# Designing a nanobody against HisIE

The target is the histidine biosynthesis bifunctional protein HisIE from unclassified Chloroflexota.

Target sequence (possibly a single domain): MALKYDDRGLIPAIIQDDDSGEVLTLFWMNDEAVRQTAESRQVWRYSREHQKLMRKGETSGNYLNVRRVLYDCDEDALVVRVQPTGPACHTGERSCFYRELDVPQSD

Starting nanobody, numbered sequentially: QWQLVESGGGLVQAGGSLRLSCTASGFTVSDNYIGWYRQTAGNEREWVAFISRDGDTYYADSVKGRFTISRDNAKNTVYLQMNSLKPEDTAVYYCATSALTRGELRVYWGQGTPVTVSS

Co-folded model of the target and the binder:
Amino acid sequence: MALKYDDRGLIPAIIQDDDSGEVLTLFWMNDEAVRQTAESRQVWRYSREHQKLMRKGETSGNYLNVRRVLYDCDEDALVVRVQPTGPACHTGERSCFYRELDVPQSD
Amino acid sequence: QWQLVESGGGLVQAGGSLRLSCTASGFTVSDNYIGWYRQTAGNEREWVAFISRDGDTYYADSVKGRFTISRDNAKNTVYLQMNSLKPEDTAVYYCATSALTRGELRVYWGQGTPVTVSS
């Protein structure tokens, strides 16, 4: 079985706090980023803008220490379980998912 | 069978230089990424440097500006040039690659080459 990358050569990776279960952010990874993430136990992503791999925390020092990498039943998405060393979002928030769309109540 | 063999380690005084070599067999270094790692006693293995298939190079903050990774495709070998060595660089150095085959990630490690930097 092999991971399925999209037509950009990328797979989405949900970053989740391994202790709390909180979803922290989502990164896109190419094949090399996935392998380097697992091998180094640090989160790497692929930047299409810079056409290179980038390690989360390289500038800020807020690294994401990898504990587990899971893939879904269709093999086209990952969950990376991490121990964060600080805020996971570049805005300074613990999670990038802190704004909420209104969801209409169903009755 | 995929194998990696490191060489070039030794004893050096602080400020000195060493060049480590990682020779691959069973696969070509140009078709795979190769990383260098190091490990001190009682600690987890630490990533040092990595060269991608496209030849892009990446370095840990602690070695940036002092270490250079390079690749010689004709010799199927990756090098780590280590300059301005510090006692903190003392470790066993490993090269590694990985393959994702049939849904299983396998990491191939060399045997390691010890580096000691005396102060």

All structures and shifts in binding described here are computed, not measured.

Trial 1. Q: What does L100M+V107A do to the starting nanobody, our first baseline? A: It ranks far lower. In the binder's CDR3 loop, L100 rests against target L3 and V107 against target E39. Flexible methionine and smaller alanine may loosen that packing, but the variant cannot be placed reliably on the target.

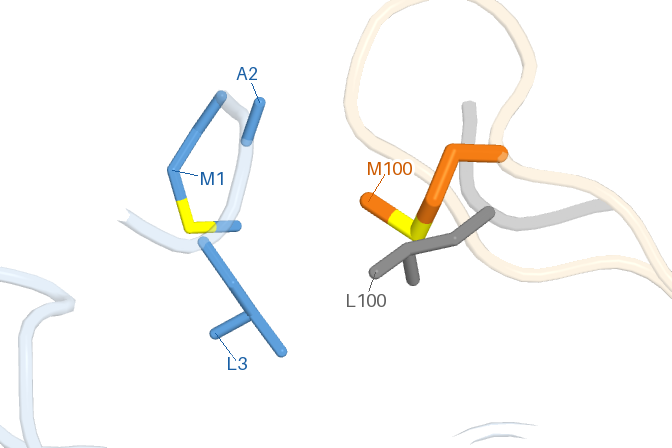
L100M overlaid on the baseline pose near target M1, A2 and L3, with the old side chain gray, the new one orange and the target blue. Each close-up shows one of several predicted models, with close polar atoms joined by dashes; only those that persist from model to model count as bonds in the text.

Trial 2. Q: How does S98D+L105P fare in the same loop? A: Predicted binding is much weaker. The backbone of binder S98 hydrogen-bonds to target R35, while L105 touches target A38. No dependable pose emerges; aspartate might repel target E39, and proline might distort the loop.

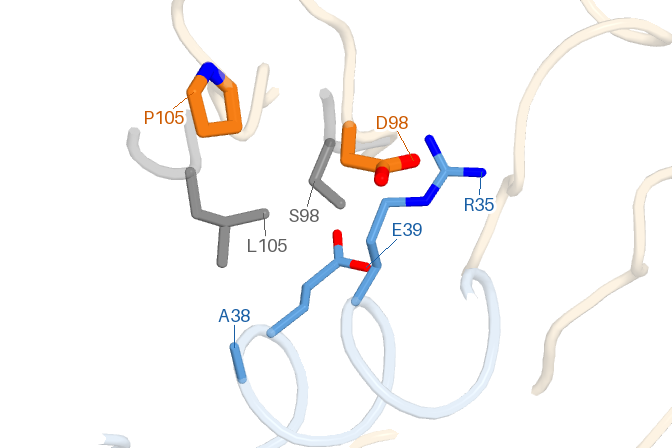
S98D+L105P overlaid on the baseline pose beside target R35, A38 and E39.

Trial 3. Q: What about S52L+L100I? A: The pair comes out far behind in the prediction. S52, in CDR2, only grazes target E32, and L100 meets target L3. Leucine may be too bulky or greasy beside the glutamate, though the new contacts are uncertain.

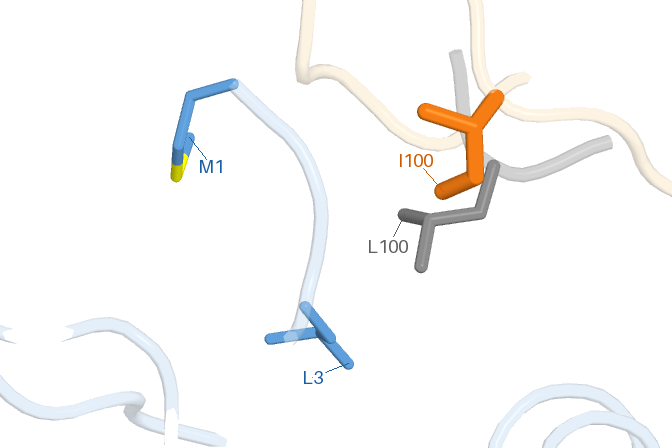
L100I overlaid on the baseline pose near target M1 and L3.

Trial 4. Q: Where does S98I+L100W rank? A: Far below the baseline. Both changes enlarge CDR3 residues, which contact target R35 and L3 respectively. Crowding is plausible, but there is no trustworthy pose to confirm it.

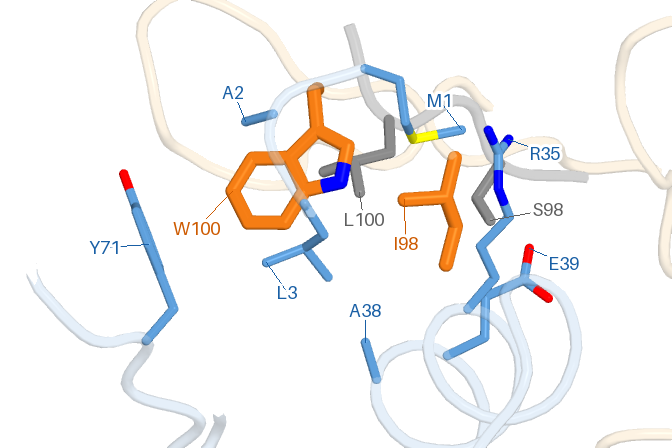
S98I+L100W with target residues including L3, R35 and E39.

Trial 5. Q: What happens with Y33R+I34V in CDR1? A: It ranks higher and becomes the baseline. Binder Y33 hydrogen-bonds to target E39 and the R35 backbone. Arginine instead forms salt bridges with target E32 and E39, plus a hydrogen bond to Q36. Matching this acidic helix probably outweighs the loss of some contacts by binder R53 and Y58. Position 34 makes no lasting target contact, though an indirect contribution remains possible.

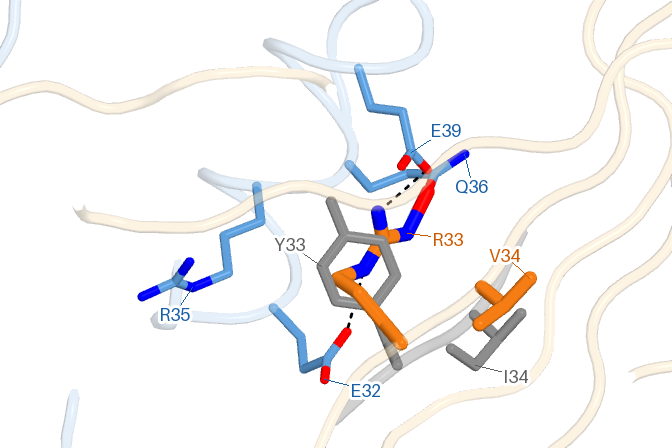
Y33R+I34V with target E32, R35, Q36 and E39.

Trial 6. Q: How does G35N+V107H compare with this baseline? A: It is inferior by the score. Binder N35 adds a hydrogen bond to target Q36 where glycine had no stable contact, and H107 lies against target E39 as valine did. Binder R33 gains other contacts but loses its salt bridge to target E32, which may cost more than the additions return.

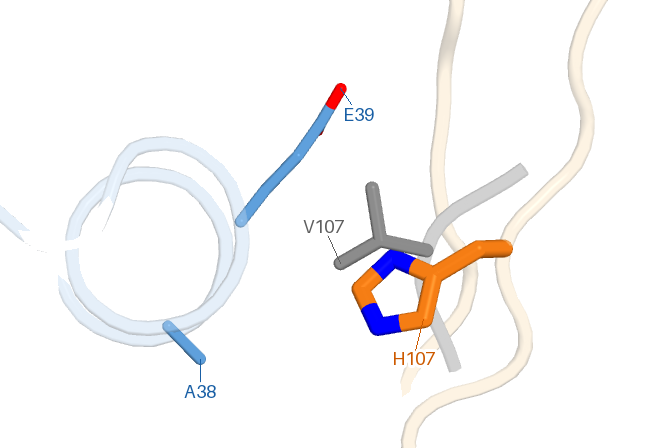
V107H beside target A38 and E39.

Trial 7. Q: What follows from S98Q+G103I? A: It is predicted to diminish binding sharply. In this baseline, S98 only brushes target R35 and E39, and G103 hardly reaches target M1. Such light contacts explain little, and the variant's placement is unresolved. CDR3 may need small residues here to keep its shape.

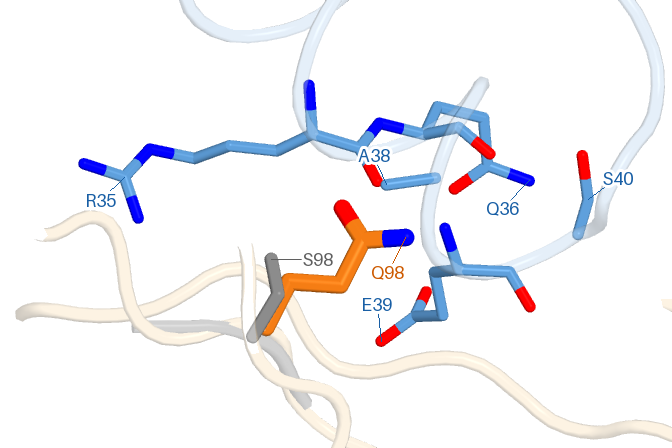
S98Q overlaid on the baseline pose near target R35, Q36 and E39.

Trial 8. Q: And R33Q+Y58W? A: This variant ranks much lower. Glutamine lacks the charge for R33's salt bridges to target E32 and E39. Tryptophan removes the hydroxyl of CDR2's Y58, a residue that lies against target K52 and L53 and hydrogen-bonds to the L53 backbone. With no reliable pose, either loss could be responsible.

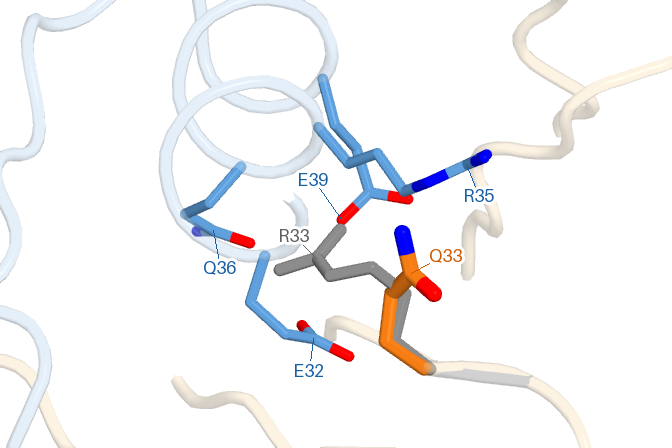
R33Q overlaid on the baseline pose by target E32, R35, Q36 and E39.

Trial 9. Q: What is the effect of R33Y+S52G? A: Predicted binding is weaker. The restored tyrosine hydrogen-bonds to target E39 and the R35 backbone but gives up both salt bridges. Glycine, like serine, scarcely touches target E32, and binder D54 now sits near that like charge. A poorer charge match is the likely cause.

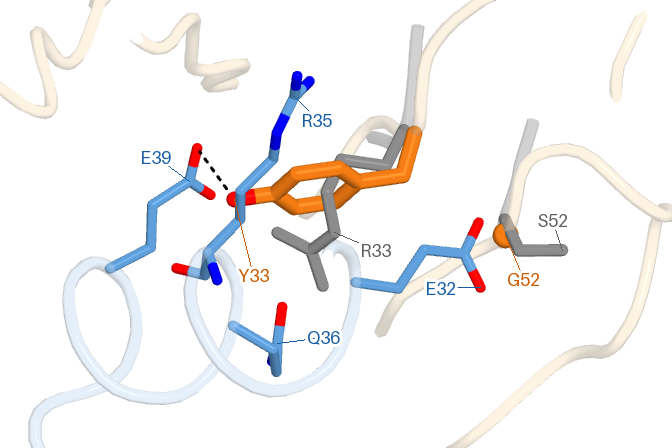
R33Y+S52G with target E32, R35, Q36 and E39.

Trial 10. Q: How does S52T+L100I do? A: It comes out ahead in the prediction and is carried forward. Threonine, with its extra methyl group, settles against target E32, which serine only grazed. Residue 100 moves from target M1, its partner in the current baseline, to R35, and binder R53 regains a backbone hydrogen bond to E32. Trial 3 also included L100I, so threonine may fit position 52 better than leucine, although the baselines differ.

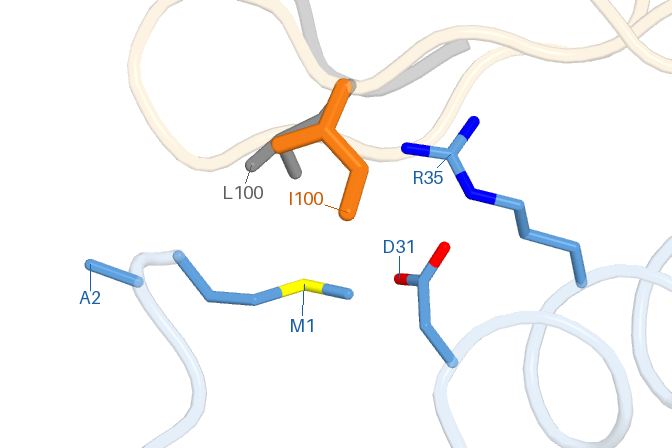
L100I with target M1, A2, D31 and R35.

Trial 11. Q: What does Y58W+A96Y bring? A: Much weaker predicted binding, with no convincing pose. Binder Y58 again stands to lose its hydrogen bond to the target L53 backbone. A96, at the base of CDR3, already touches target E39, so a tyrosine ring may not fit.

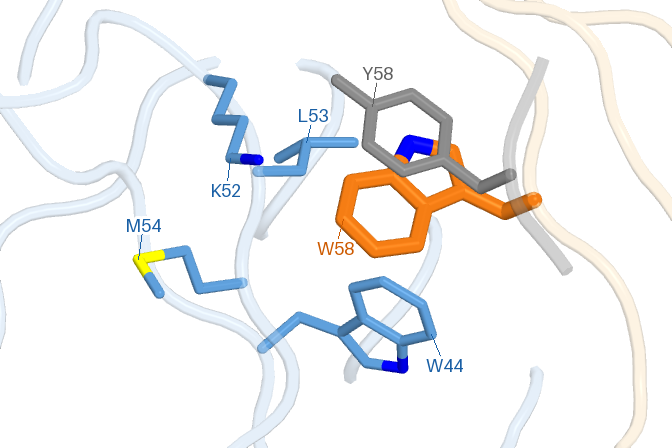
Y58W beside target W44, K52, L53 and M54.

Trial 12. Q: Where does R33N+F50W land? A: Far behind in the prediction. Short, neutral asparagine cannot reproduce arginine's salt bridges. F50, in CDR2, nestles against target Q36, W44 and L53, where tryptophan may be too large. Both explanations are tentative because the new arrangement is uncertain.

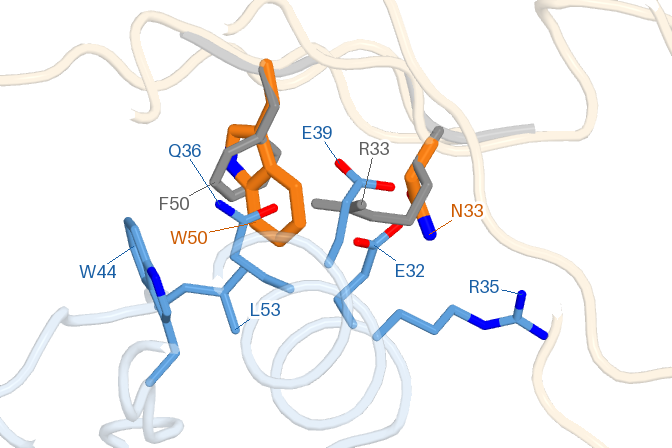
R33N+F50W overlaid on the baseline pose near target E32, E39, W44 and L53.

Trial 13. Q: What happens with R33Y+L105I? A: It is markedly inferior by the score. Tyrosine hydrogen-bonds to target Q36 and E39, but the salt bridges disappear. Binder L105 now spans target R35 and A38, whereas isoleucine reaches only A38. Together these losses seem to outweigh a new hydrogen bond from binder Y37 to target Q36.

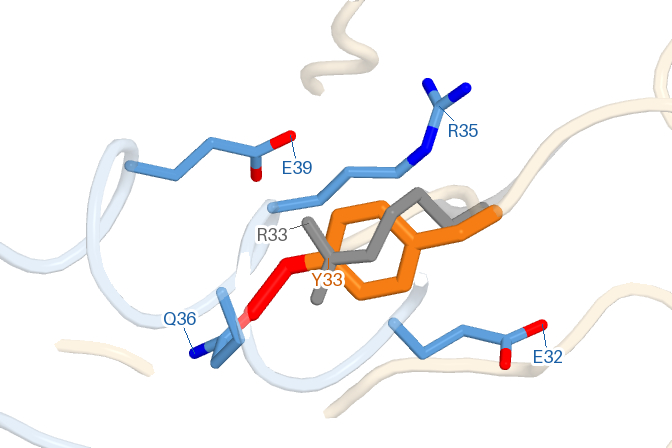
R33Y facing target E32, R35, Q36 and E39.

Trial 14. Q: How about F50Q+E104M? A: It ranks far lower and cannot be positioned with confidence. Glutamine removes the aromatic ring that meets target W44 and L53. Since CDR3's E104 only skims target M1, lost hydrophobic packing is the likelier explanation, though neither change is tested alone.

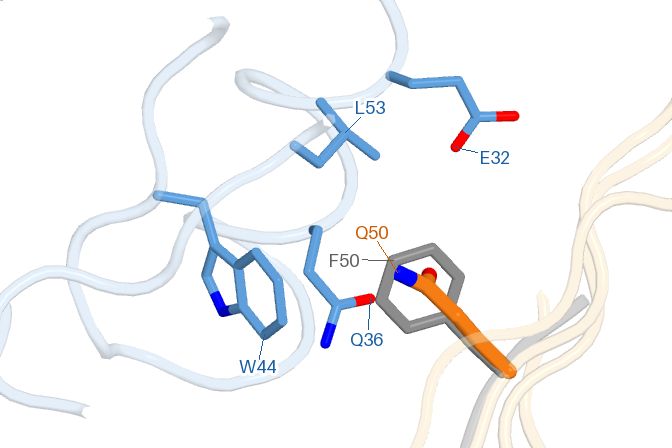
F50Q overlaid on the baseline pose near target Q36, W44 and L53.

Trial 15. Q: What does S98R+V107K do? A: It is predicted to diminish binding greatly. The S98 backbone bonds to target R35, and V107 leans on target E39. Positive charges could suit E39, but these long side chains may crowd the site or repel R35. The pose is too uncertain to tell.

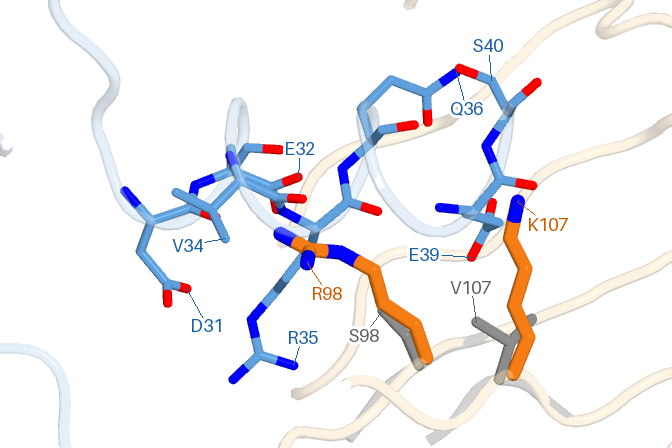
S98R+V107K overlaid on the baseline pose near target E32, R35 and E39.

Trial 16. Q: How does R53K+A99Q compare? A: Predicted binding is stronger, making this the baseline. In CDR2, lysine keeps arginine's backbone hydrogen bond to target E32, and CDR3's Q99 touches target R35 as lightly as alanine did. These contacts do not explain the gain. However, binder S98 adds hydrogen bonds to target R35 and E39 while A96 loses contact with E39, suggesting that CDR3 settles more favorably.

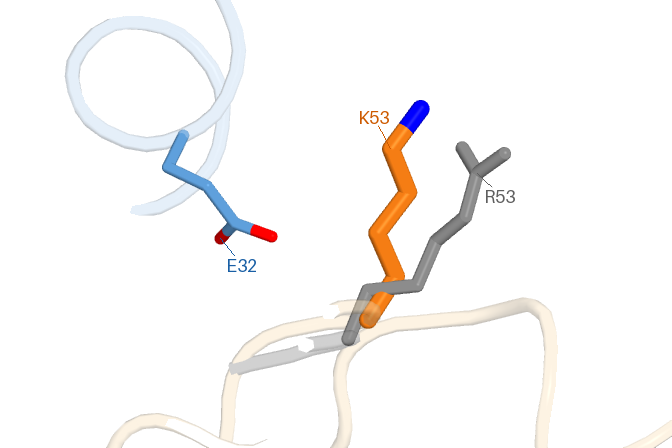
R53K beside target E32.

Trial 17. Q: What comes of T52H+T97N? A: It ranks far below the baseline, without a dependable pose. Histidine may be too large where T52 meets target E32. Binder T97 has only a glancing contact with target E39, so asparagine might instead affect the shape of CDR3.

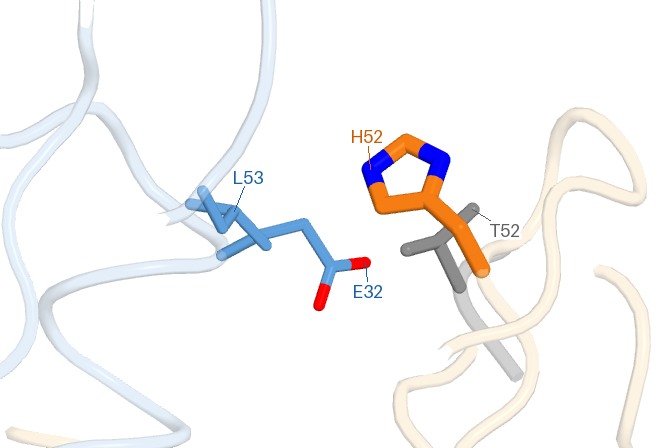
T52H overlaid on the baseline pose near target E32 and L53.

The best design is that of trial 16, carrying Y33R+I34V+S52T+R53K+A99Q+L100I. It ranks far higher than the start, and its interface is predicted with confidence.

Final sequence: QWQLVESGGGLVQAGGSLRLSCTASGFTVSDNRVGWYRQTAGNEREWVAFITKDGDTYYADSVKGRFTISRDNAKNTVYLQMNSLKPEDTAVYYCATSQITRGELRVYWGQGTPVTVSS

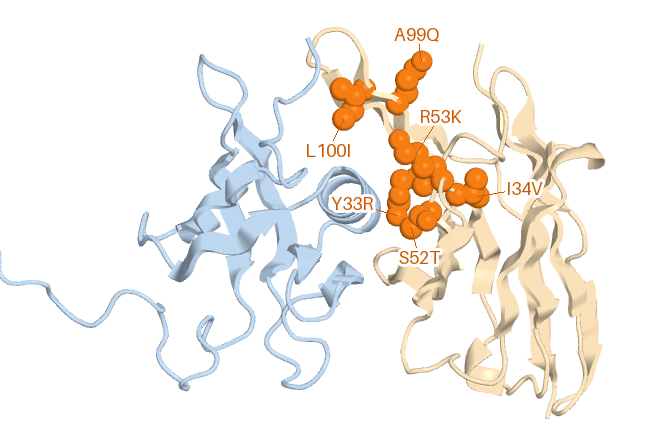
The final complex, with the target pale blue, the binder pale orange and side chains that differ from the start as orange spheres.

The predictions favor a binder that complements the target helix bearing E32, R35, Q36 and E39. Arginine at binder position 33 reaches both glutamates, and every variant replacing it ranks lower. Framework Y37 hydrogen-bonds to E39, small polar S98 bonds to R35 and E39, and compact T52 fits against E32. The binder's aliphatic I100, L105 and V107 cover target R35, A38 and E39. Alongside, its aromatic W47, F50 and Y58 cover the strand surface around target W44 and L53, with Y58 also bonding to the backbone.

The predictions argue against neutralizing binder position 33, replacing F50 or Y58, or putting bulky residues at 52, 96, 98 or 103. Extra positive charge is no general solution, as the variant changing 98 and 107 illustrates. Because the changes all come in pairs, these preferences for individual positions remain inferences.